Researcher: The target is an AraC effector-binding domain-containing protein from Marinomonas spartinae, possibly just one domain of it. Its sequence is: MAYQIKDTIQIKGLRIKTTAHNEMTNLGKIGPLWDQFIAEILPQLEEDCQLYGVCHYRNNNTHNDLDFVLGAKVEDIDELVIQTDYELTSITIEAGGFLSFAAMGEHRQAVMRAWQQAHQFFNEEGCPYTRAYITDYVHYVDAHMATLYVSAIKKE

The starting design is an 86-residue minibinder: RRYSGTGRISEEEFEELLAEYAGNAEELADYLAERYSEESIAYALFAFLYKYMPFRDSLSPEEMALLNNGLDLMKELDERGVIPAP

Modelled complex:
Amino acid sequence: MAYQIKDTIQIKGLRIKTTAHNEMTNLGKIGPLWDQFIAEILPQLEEDCQLYGVCHYRNNNTHNDLDFVLGAKVEDIDELVIQTDYELTSITIEAGGFLSFAAMGEHRQAVMRAWQQAHQFFNEEGCPYTRAYITDYVHYVDAHMATLYVSAIKKE
Amino acid sequence: RRYSGTGRISEEEFEELLAEYAGNAEELADYLAERYSEESIAYALFAFLYKYMPFRDSLSPEEMALLNNGLDLMKELDERGVIPAP
Repeated sequence: MAYQIKDTIQIKGLRIKTTAHNEMTNLGKIGPLWDQFIAEILPQLEEDCQLYGVCHYRNNNTHNDLDFVLGAKVEDIDELVIQTDYELTSITIEAGGFLSFAAMGEHRQAVMRAWQQAHQFFNEEGCPYTRAYITDYVHYVDAHMATLYVSAIKKE
Repeated sequence: RRYSGTGRISEEEFEELLAEYAGNAEELADYLAERYSEESIAYALFAFLYKYMPFRDSLSPEEMALLNNGLDLMKELDERGVIPAP
């Protein structure tokens, strides 16, 4: 885990609107989104193209409502043709401070393990960071590793 | 009633309480609210859910019951307007 100031990243991909609550149940939308992404988007990308999953928190009283975009950096995408009902869009990961949490496993397992580490970290007594709830994201490093980046602010 | 707790709850204590209050999510939420901060309750709950959710198809009956207790608590907290951060 390390705290880093990072520059803006622009991601283009398939977007869904979901809630944190639903993603913890059988009503989750991220799984089906991955299925469609693999079928329709991935074949149009270069084989070594780096993939990202972006959680953007809509301003509300719960931080439960979020937009999720699965895609790649805009500079790594030339042109995409889709026939699905999913929205193709671009989203900004805003520049700022991030804490990183890396984990091993298949992508779903790796991401969940990384989030578990993050929640344990923020729950420790005297934790010097708070979550900013702007944009969090996953870099899918390879088939067996993911790095979660959590937007955070130093309390000092 | 209202959340007034200020403490931090450990993962071990959280899982013990989930088992103790099986079927009683409302009472568990009341117990937690008196003793622990909303922030710590949310972090502990989501750390617990992220630990078990990836393996739900292979959980033992005891683990599945524990996971369901956590999901019931999440639903109760959501109904109270508590912010359960992912």

Where does it sit?

Modeller: Against target helices carrying His21, Met24 and the stretch from Gln109 to Asn123, plus neighbouring loops and strands. Every structure and outcome here is computed, not measured in an assay.

Researcher: The first design makes binder mutations Glu20Arg, Tyr43Asn and Asp78His. Glu20 has no steady contact, Tyr43 in helix 3 meets target His119, Phe122, Asn123 and Arg131, and Asp78 meets His21. Is predicted binding stronger or weaker?

Modeller: Much stronger, so this becomes the parent, the design we build on. Asn43 hydrogen-bonds to target His119, His78 keeps the His21 contact, and Arg20 stays free. A small amide may suit this polar patch better than a bulky ring, but no mutation is isolated.

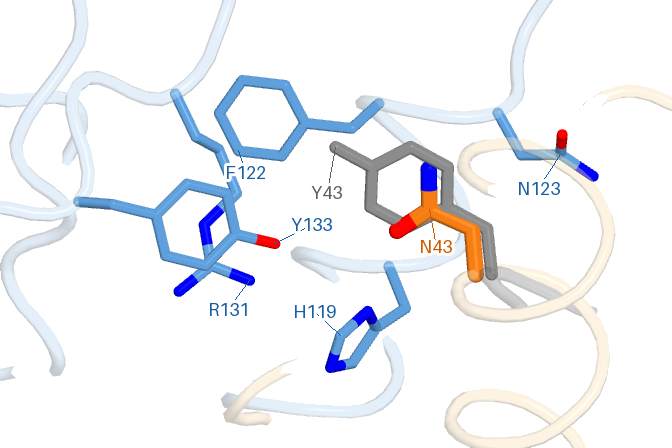
Tyr43Asn near target His119, Phe122 and Asn123, with the old side chain gray, the new orange and target residues blue. Only one of the repeated predictions is pictured each time, with dashes for its possible hydrogen bonds; some don't hold up in repeat predictions, and the text doesn't count them.

Researcher: Take Ser4Thr, Met53Tyr and Pro54Leu. Ser4 makes no lasting contact, Met53 rests on target Met24, and loop residue Pro54 on Met112. Would predictions prefer this to the parent?

Modeller: No, they strongly favor the parent. The binder docks differently, with Tyr53 against target Met112, Trp115, Gln116 and His119, and Leu54 against Cys55 and Trp115. Proline's rigidity may have been holding the loop after helix 3 in shape.

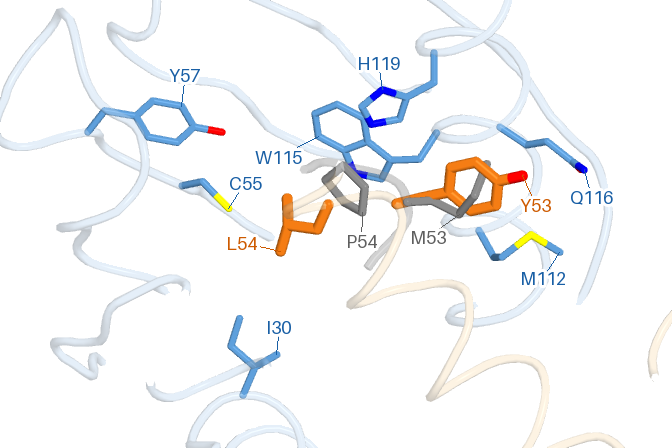
Overlay of Met53Tyr and Pro54Leu near target Cys55, Met112 and Trp115.

Researcher: Now Pro54Leu with Lys75Glu and Ile83Lys. Pro54 meets target Met112, while Lys75 grazes His21 and Ile83 grazes Asn64. Pick the word for predicted binding: stronger or weaker?

Modeller: Weaker, by far. The pose changes again: Leu54 reaches target Cys55, Glu75 forms a salt bridge with Arg113, and Lys83 meets Glu106. Both displaced designs share Pro54Leu, making it the likely cause.

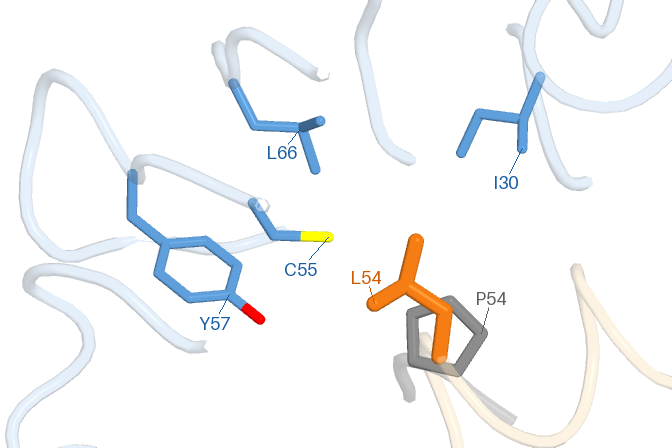
Overlay of Pro54Leu near target Cys55, Tyr57 and Leu66.

Researcher: Consider Arg8Tyr, Lys51Asp and Pro86Phe. Arg8 contacts target Asn123 and Glu125, and Lys51 touches Gln116. The terminal Pro86 lies on Ala20 and Leu66, its backbone bonded to Arg131. Would you expect a stronger or weaker binder?

Modeller: A much weaker one is predicted. Phe86 reaches target Ile30, Cys55 and Trp115, and Asp51 hydrogen-bonds to Gln116 and Gln120. But binder Ile9 and Ser40 lose their hydrogen bonds to Asn123, and Asn43 its bond to His119. The larger terminal residue may shift the binder.

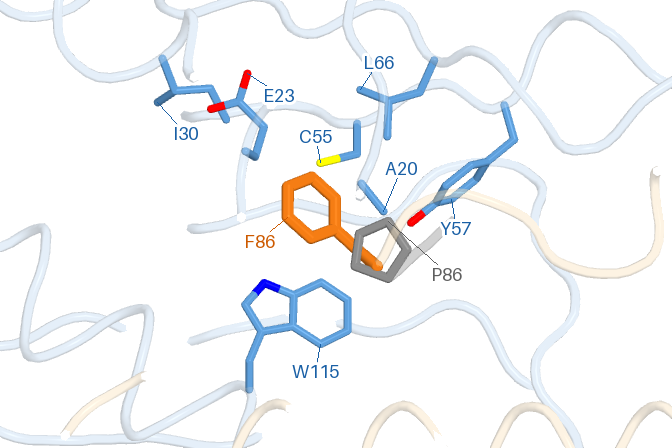
Pro86Phe among target Ile30, Cys55, Leu66 and Trp115.

Researcher: What about Arg8His, Ala47Gln and Pro86Leu? Arg8 and Pro86 start as before, and Ala47 only brushes target Gln116, His119 and Gln120. Is this preferred computationally?

Modeller: No, the parent is predicted to bind far better. Gln47 hydrogen-bonds to target Asn123 and Leu86 reaches Trp115, but binder Glu11, Ser40 and Asn43 lose hydrogen bonds. Crowding at 47 or 86 is plausible, as is a cost from losing Arg8's charge.

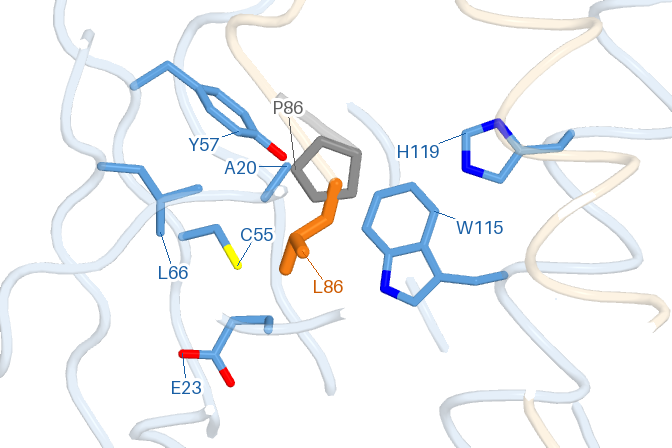
Pro86Leu near target Ala20, Glu23 and Trp115.

Researcher: Next, Phe46Met, Met53Tyr and Ile83Lys. Phe46 touches target Ala20, Met24 and His119, Met53 touches Met24, and Ile83 skims Asn64. Stronger or weaker in the model?

Modeller: Stronger, and all three carry forward into the new parent. Tyr53 lies against target Met24 and Thr25 and hydrogen-bonds to Thr25's backbone, which may secure that edge. Met46 keeps only His119, and Lys83 settles against Asn64. Two of these mutations appeared in the displaced designs, further implicating Pro54Leu there.

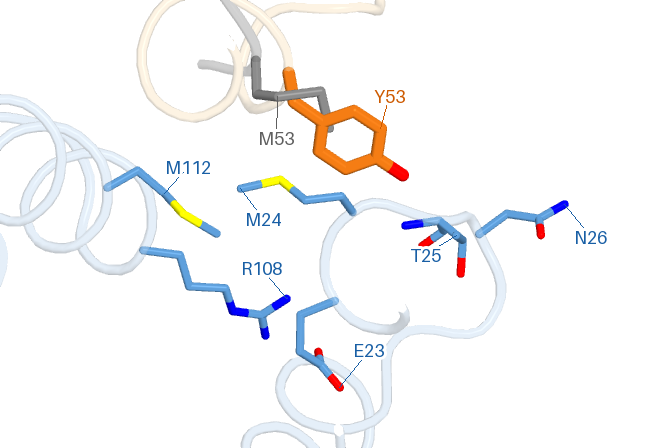
Met53Tyr beside target Met24, Thr25 and Asn26.

Researcher: Then Ile9Val, Leu71Ile and Met74Ile. Ile9's backbone bonds to target Asn123. In helix 4, Leu71 grazes Met24 and Met74 meets His21. Does predicted binding rise or fall?

Modeller: Neither; it is comparable, and the parent stays. Val9 keeps the backbone bond, Ile74 still meets target His21, and Ile71 has no steady contact. These hydrophobic swaps probably preserve what matters.

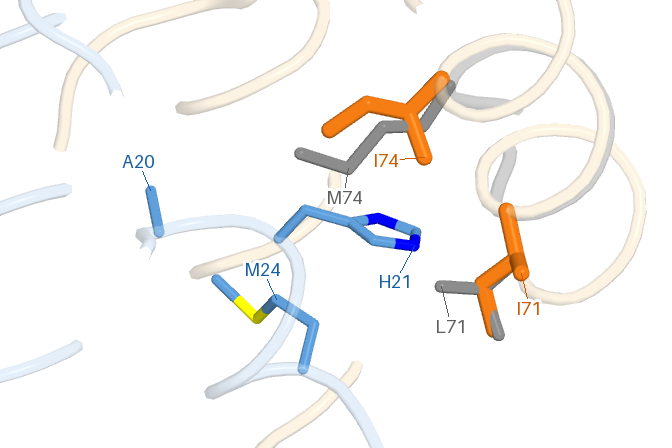
Met74Ile and Leu71Ile near target Ala20, His21 and Met24.

Researcher: Try Glu16Ala, Tyr53Gln and Glu63Gln. Neither glutamate holds a contact, while Tyr53 engages target Met24 and Thr25. Would the model prefer this design?

Modeller: No, neither is predicted to bind better, so we keep the parent. Gln53 hydrogen-bonds to target Met24's backbone and touches Met112, while the other two stay off the interface. Reaching the backbone may matter more here than having a ring.

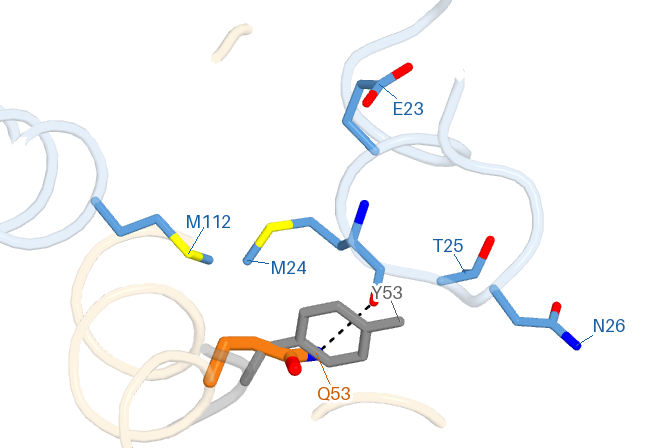
Tyr53Gln near target Met24, Thr25 and Met112.

Researcher: Now Tyr50Gln, Phe55Trp and Ala85Tyr. Tyr50 nestles among target Met24, Met112, Trp115, Gln116 and His119. Phe55 meets Gln109 and Arg113, and Ala85 meets His63 and Tyr133. Which word fits the prediction, stronger or weaker?

Modeller: Far weaker, with no reliable placement of the binder. Glutamine probably cannot replace a ring among those methionines and aromatics, though the two enlarged residues could also interfere.

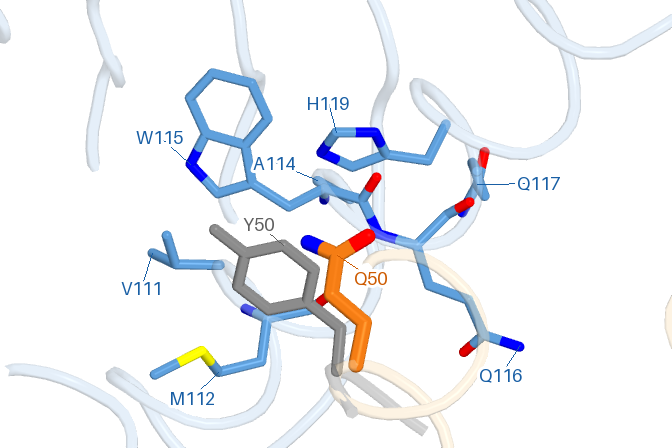
Overlay of Tyr50Gln near target Met112, Trp115 and His119.

Researcher: Suppose we make Ala47Phe, Tyr50Asn and Tyr53Asn. Ala47 lies just beside target His119, Tyr50 occupies that same cluster, and Tyr53 bonds to Thr25. What do you expect for binding?

Modeller: Much weaker predicted binding, and the pose is uncertain. Two short amides probably leave the surface around target Met24 poorly covered, and Phe47 may not fit.

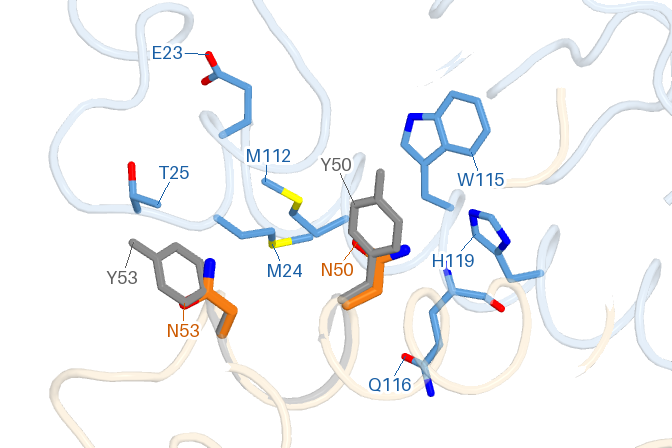
Overlay of Tyr50Asn and Tyr53Asn near target Met24, Thr25 and Trp115.

Researcher: Take Ala44Val, Pro84Asp and Ala85Val. Ala44 brushes target Asn123, Pro84 brushes Ala20 and Asn64, and Ala85 rests on His63 and Tyr133. Is this favored over the parent?

Modeller: No, the parent is predicted to bind better, though the gap is moderate. Asp84 hydrogen-bonds to target His63 and Tyr133, but Val85 loses contact, and binder Tyr53 loses its bond to Thr25. Val44 still barely reaches Asn123. The tail seems to rearrange at a cost elsewhere.

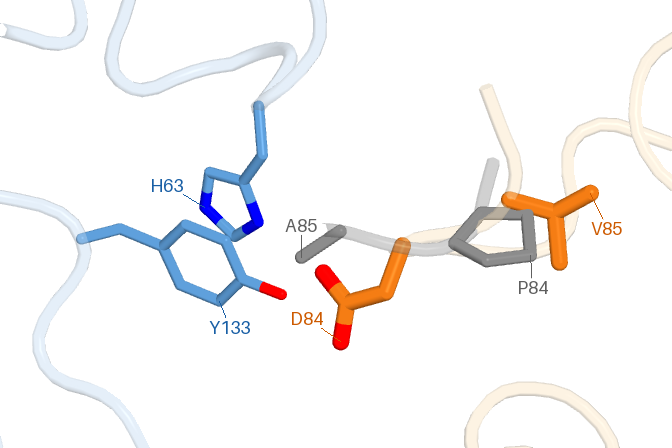
Overlay of Ala85Val and Pro84Asp near target His63 and Tyr133.

Researcher: How about Met46Ser, Tyr50Phe and Tyr53Asp? Met46 touches target His119, Tyr50 spans Met24 to His119, and Tyr53 covers Met24 and Thr25. Stronger or weaker, as computed?

Modeller: Much weaker, and no dependable pose emerges. Phe50 keeps the ring, so the lost hydroxyl could matter. So could shrinking position 46 or placing an acid near target Glu23.

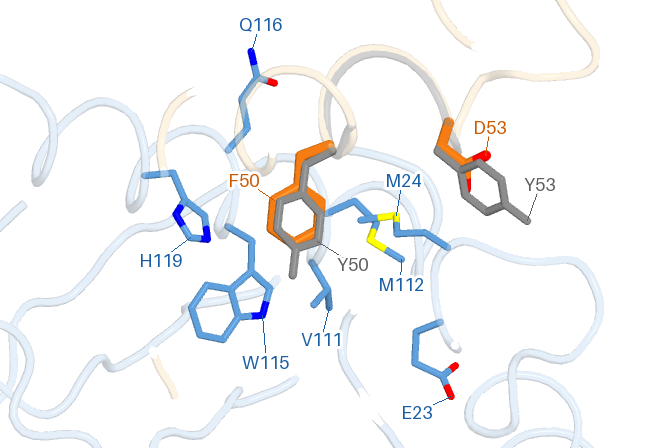
Overlay of Tyr50Phe and Tyr53Asp near target Glu23, Met24 and Trp115.

Researcher: Next, Met46Phe, Pro54Glu and Phe55Tyr. Met46 contacts target His119, Pro54 contacts Met112, and Phe55 contacts Gln109 and Arg113. Which way does predicted binding move?

Modeller: Sharply down. Glu54 gains a salt bridge with target Arg113 but leaves Met112, and Tyr55 only grazes Arg113. Phe46 regains Ala20. The charge pair apparently cannot make up for lost loop packing, though restoring Phe46 may contribute.

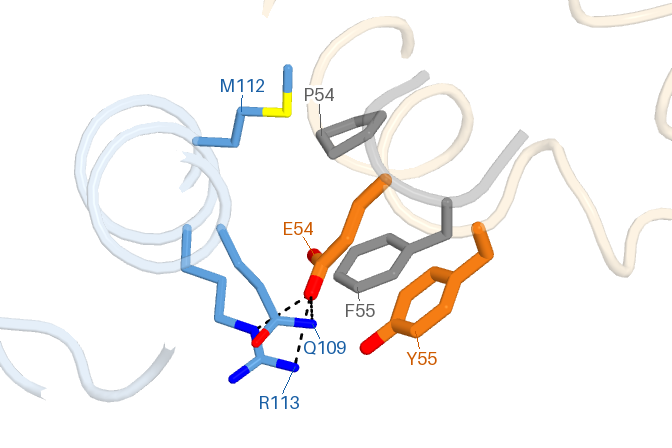
Pro54Glu and Phe55Tyr near target Gln109, Met112 and Arg113.

Researcher: Consider Arg8Glu, Ser40Lys and Lys51Ser. Arg8 lies along target Asn123, Glu124 and Glu125, Ser40 hydrogen-bonds to Asn123, and Lys51 touches Gln116. Would predictions prefer this design?

Modeller: No, the parent wins by a wide margin. All three positions lose most or all contact, and the bonds from binder Ile9 and Asn43 disappear. The target's glutamates probably repel Glu8, and lysine seems too long to replace Ser40.

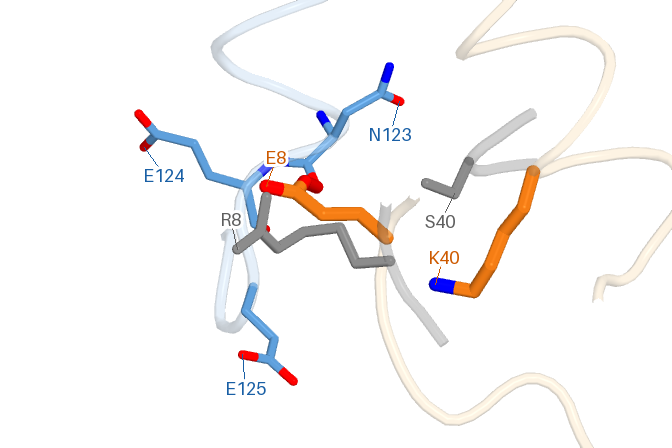
Arg8Glu and Ser40Lys near target Asn123, Glu124 and Glu125.

Researcher: Take Asn43His, Tyr50Phe and Pro86Asp. Asn43 bonds to target His119, Tyr50 sits in its cluster, and Pro86 lies among Ala20, Tyr57, Leu66 and Trp115. Is the modelled binding stronger or weaker?

Modeller: Far weaker, without a trustworthy pose. Aspartate would bring extra charge into a largely hydrophobic pocket, and His43 may disturb the bond to target His119. Tyr50Phe is again a suspect.

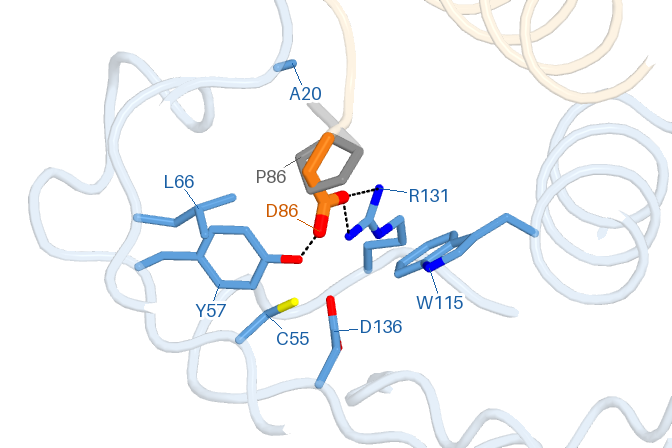
Pro86Asp near target Tyr57, Leu66, Trp115 and Arg131.

Researcher: Which design is best overall?

Modeller: The one combining Glu20Arg, Tyr43Asn, Phe46Met, Met53Tyr, Asp78His and Ile83Lys. It is predicted to bind far better than the start, with a confident interface: RRYSGTGRISEEEFEELLARYAGNAEELADYLAERYSEESIANALMAFLYKYYPFRDSLSPEEMALLNNGLDLMKELHERGVKPAP

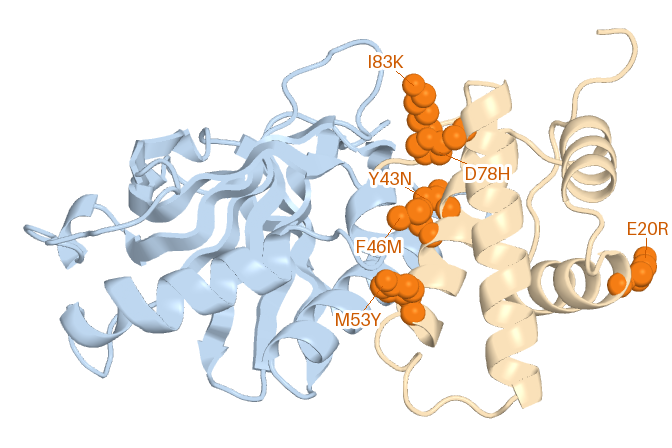
The final complex, target pale blue and binder pale orange, with side chains that differ from the start as orange spheres.

Researcher: So what does this target want from a binder?

Modeller: The predictions favor tyrosine at binder position 50, among target Met24, Met112 and Trp115. Every design replacing it loses a reliable pose, although mutations always come in groups, so individual roles are inferred. They also favor proline at 54 against Met112, and at 86 in the hydrophobic pocket, with a small alanine at 85.

On the polar side, they favor Asn43 bonding to target His119, Ser40 and the backbone of residue 9 bonding to Asn123, and Arg8 beside the target's glutamates. Position 53 suits tyrosine or glutamine reaching the target backbone, while 9, 71 and 74 tolerate similar hydrophobic residues. Avoid acids at 8 or 86, extra bulk at 40, 47 or 86, and new contacts gained at the expense of the existing hydrogen bonds.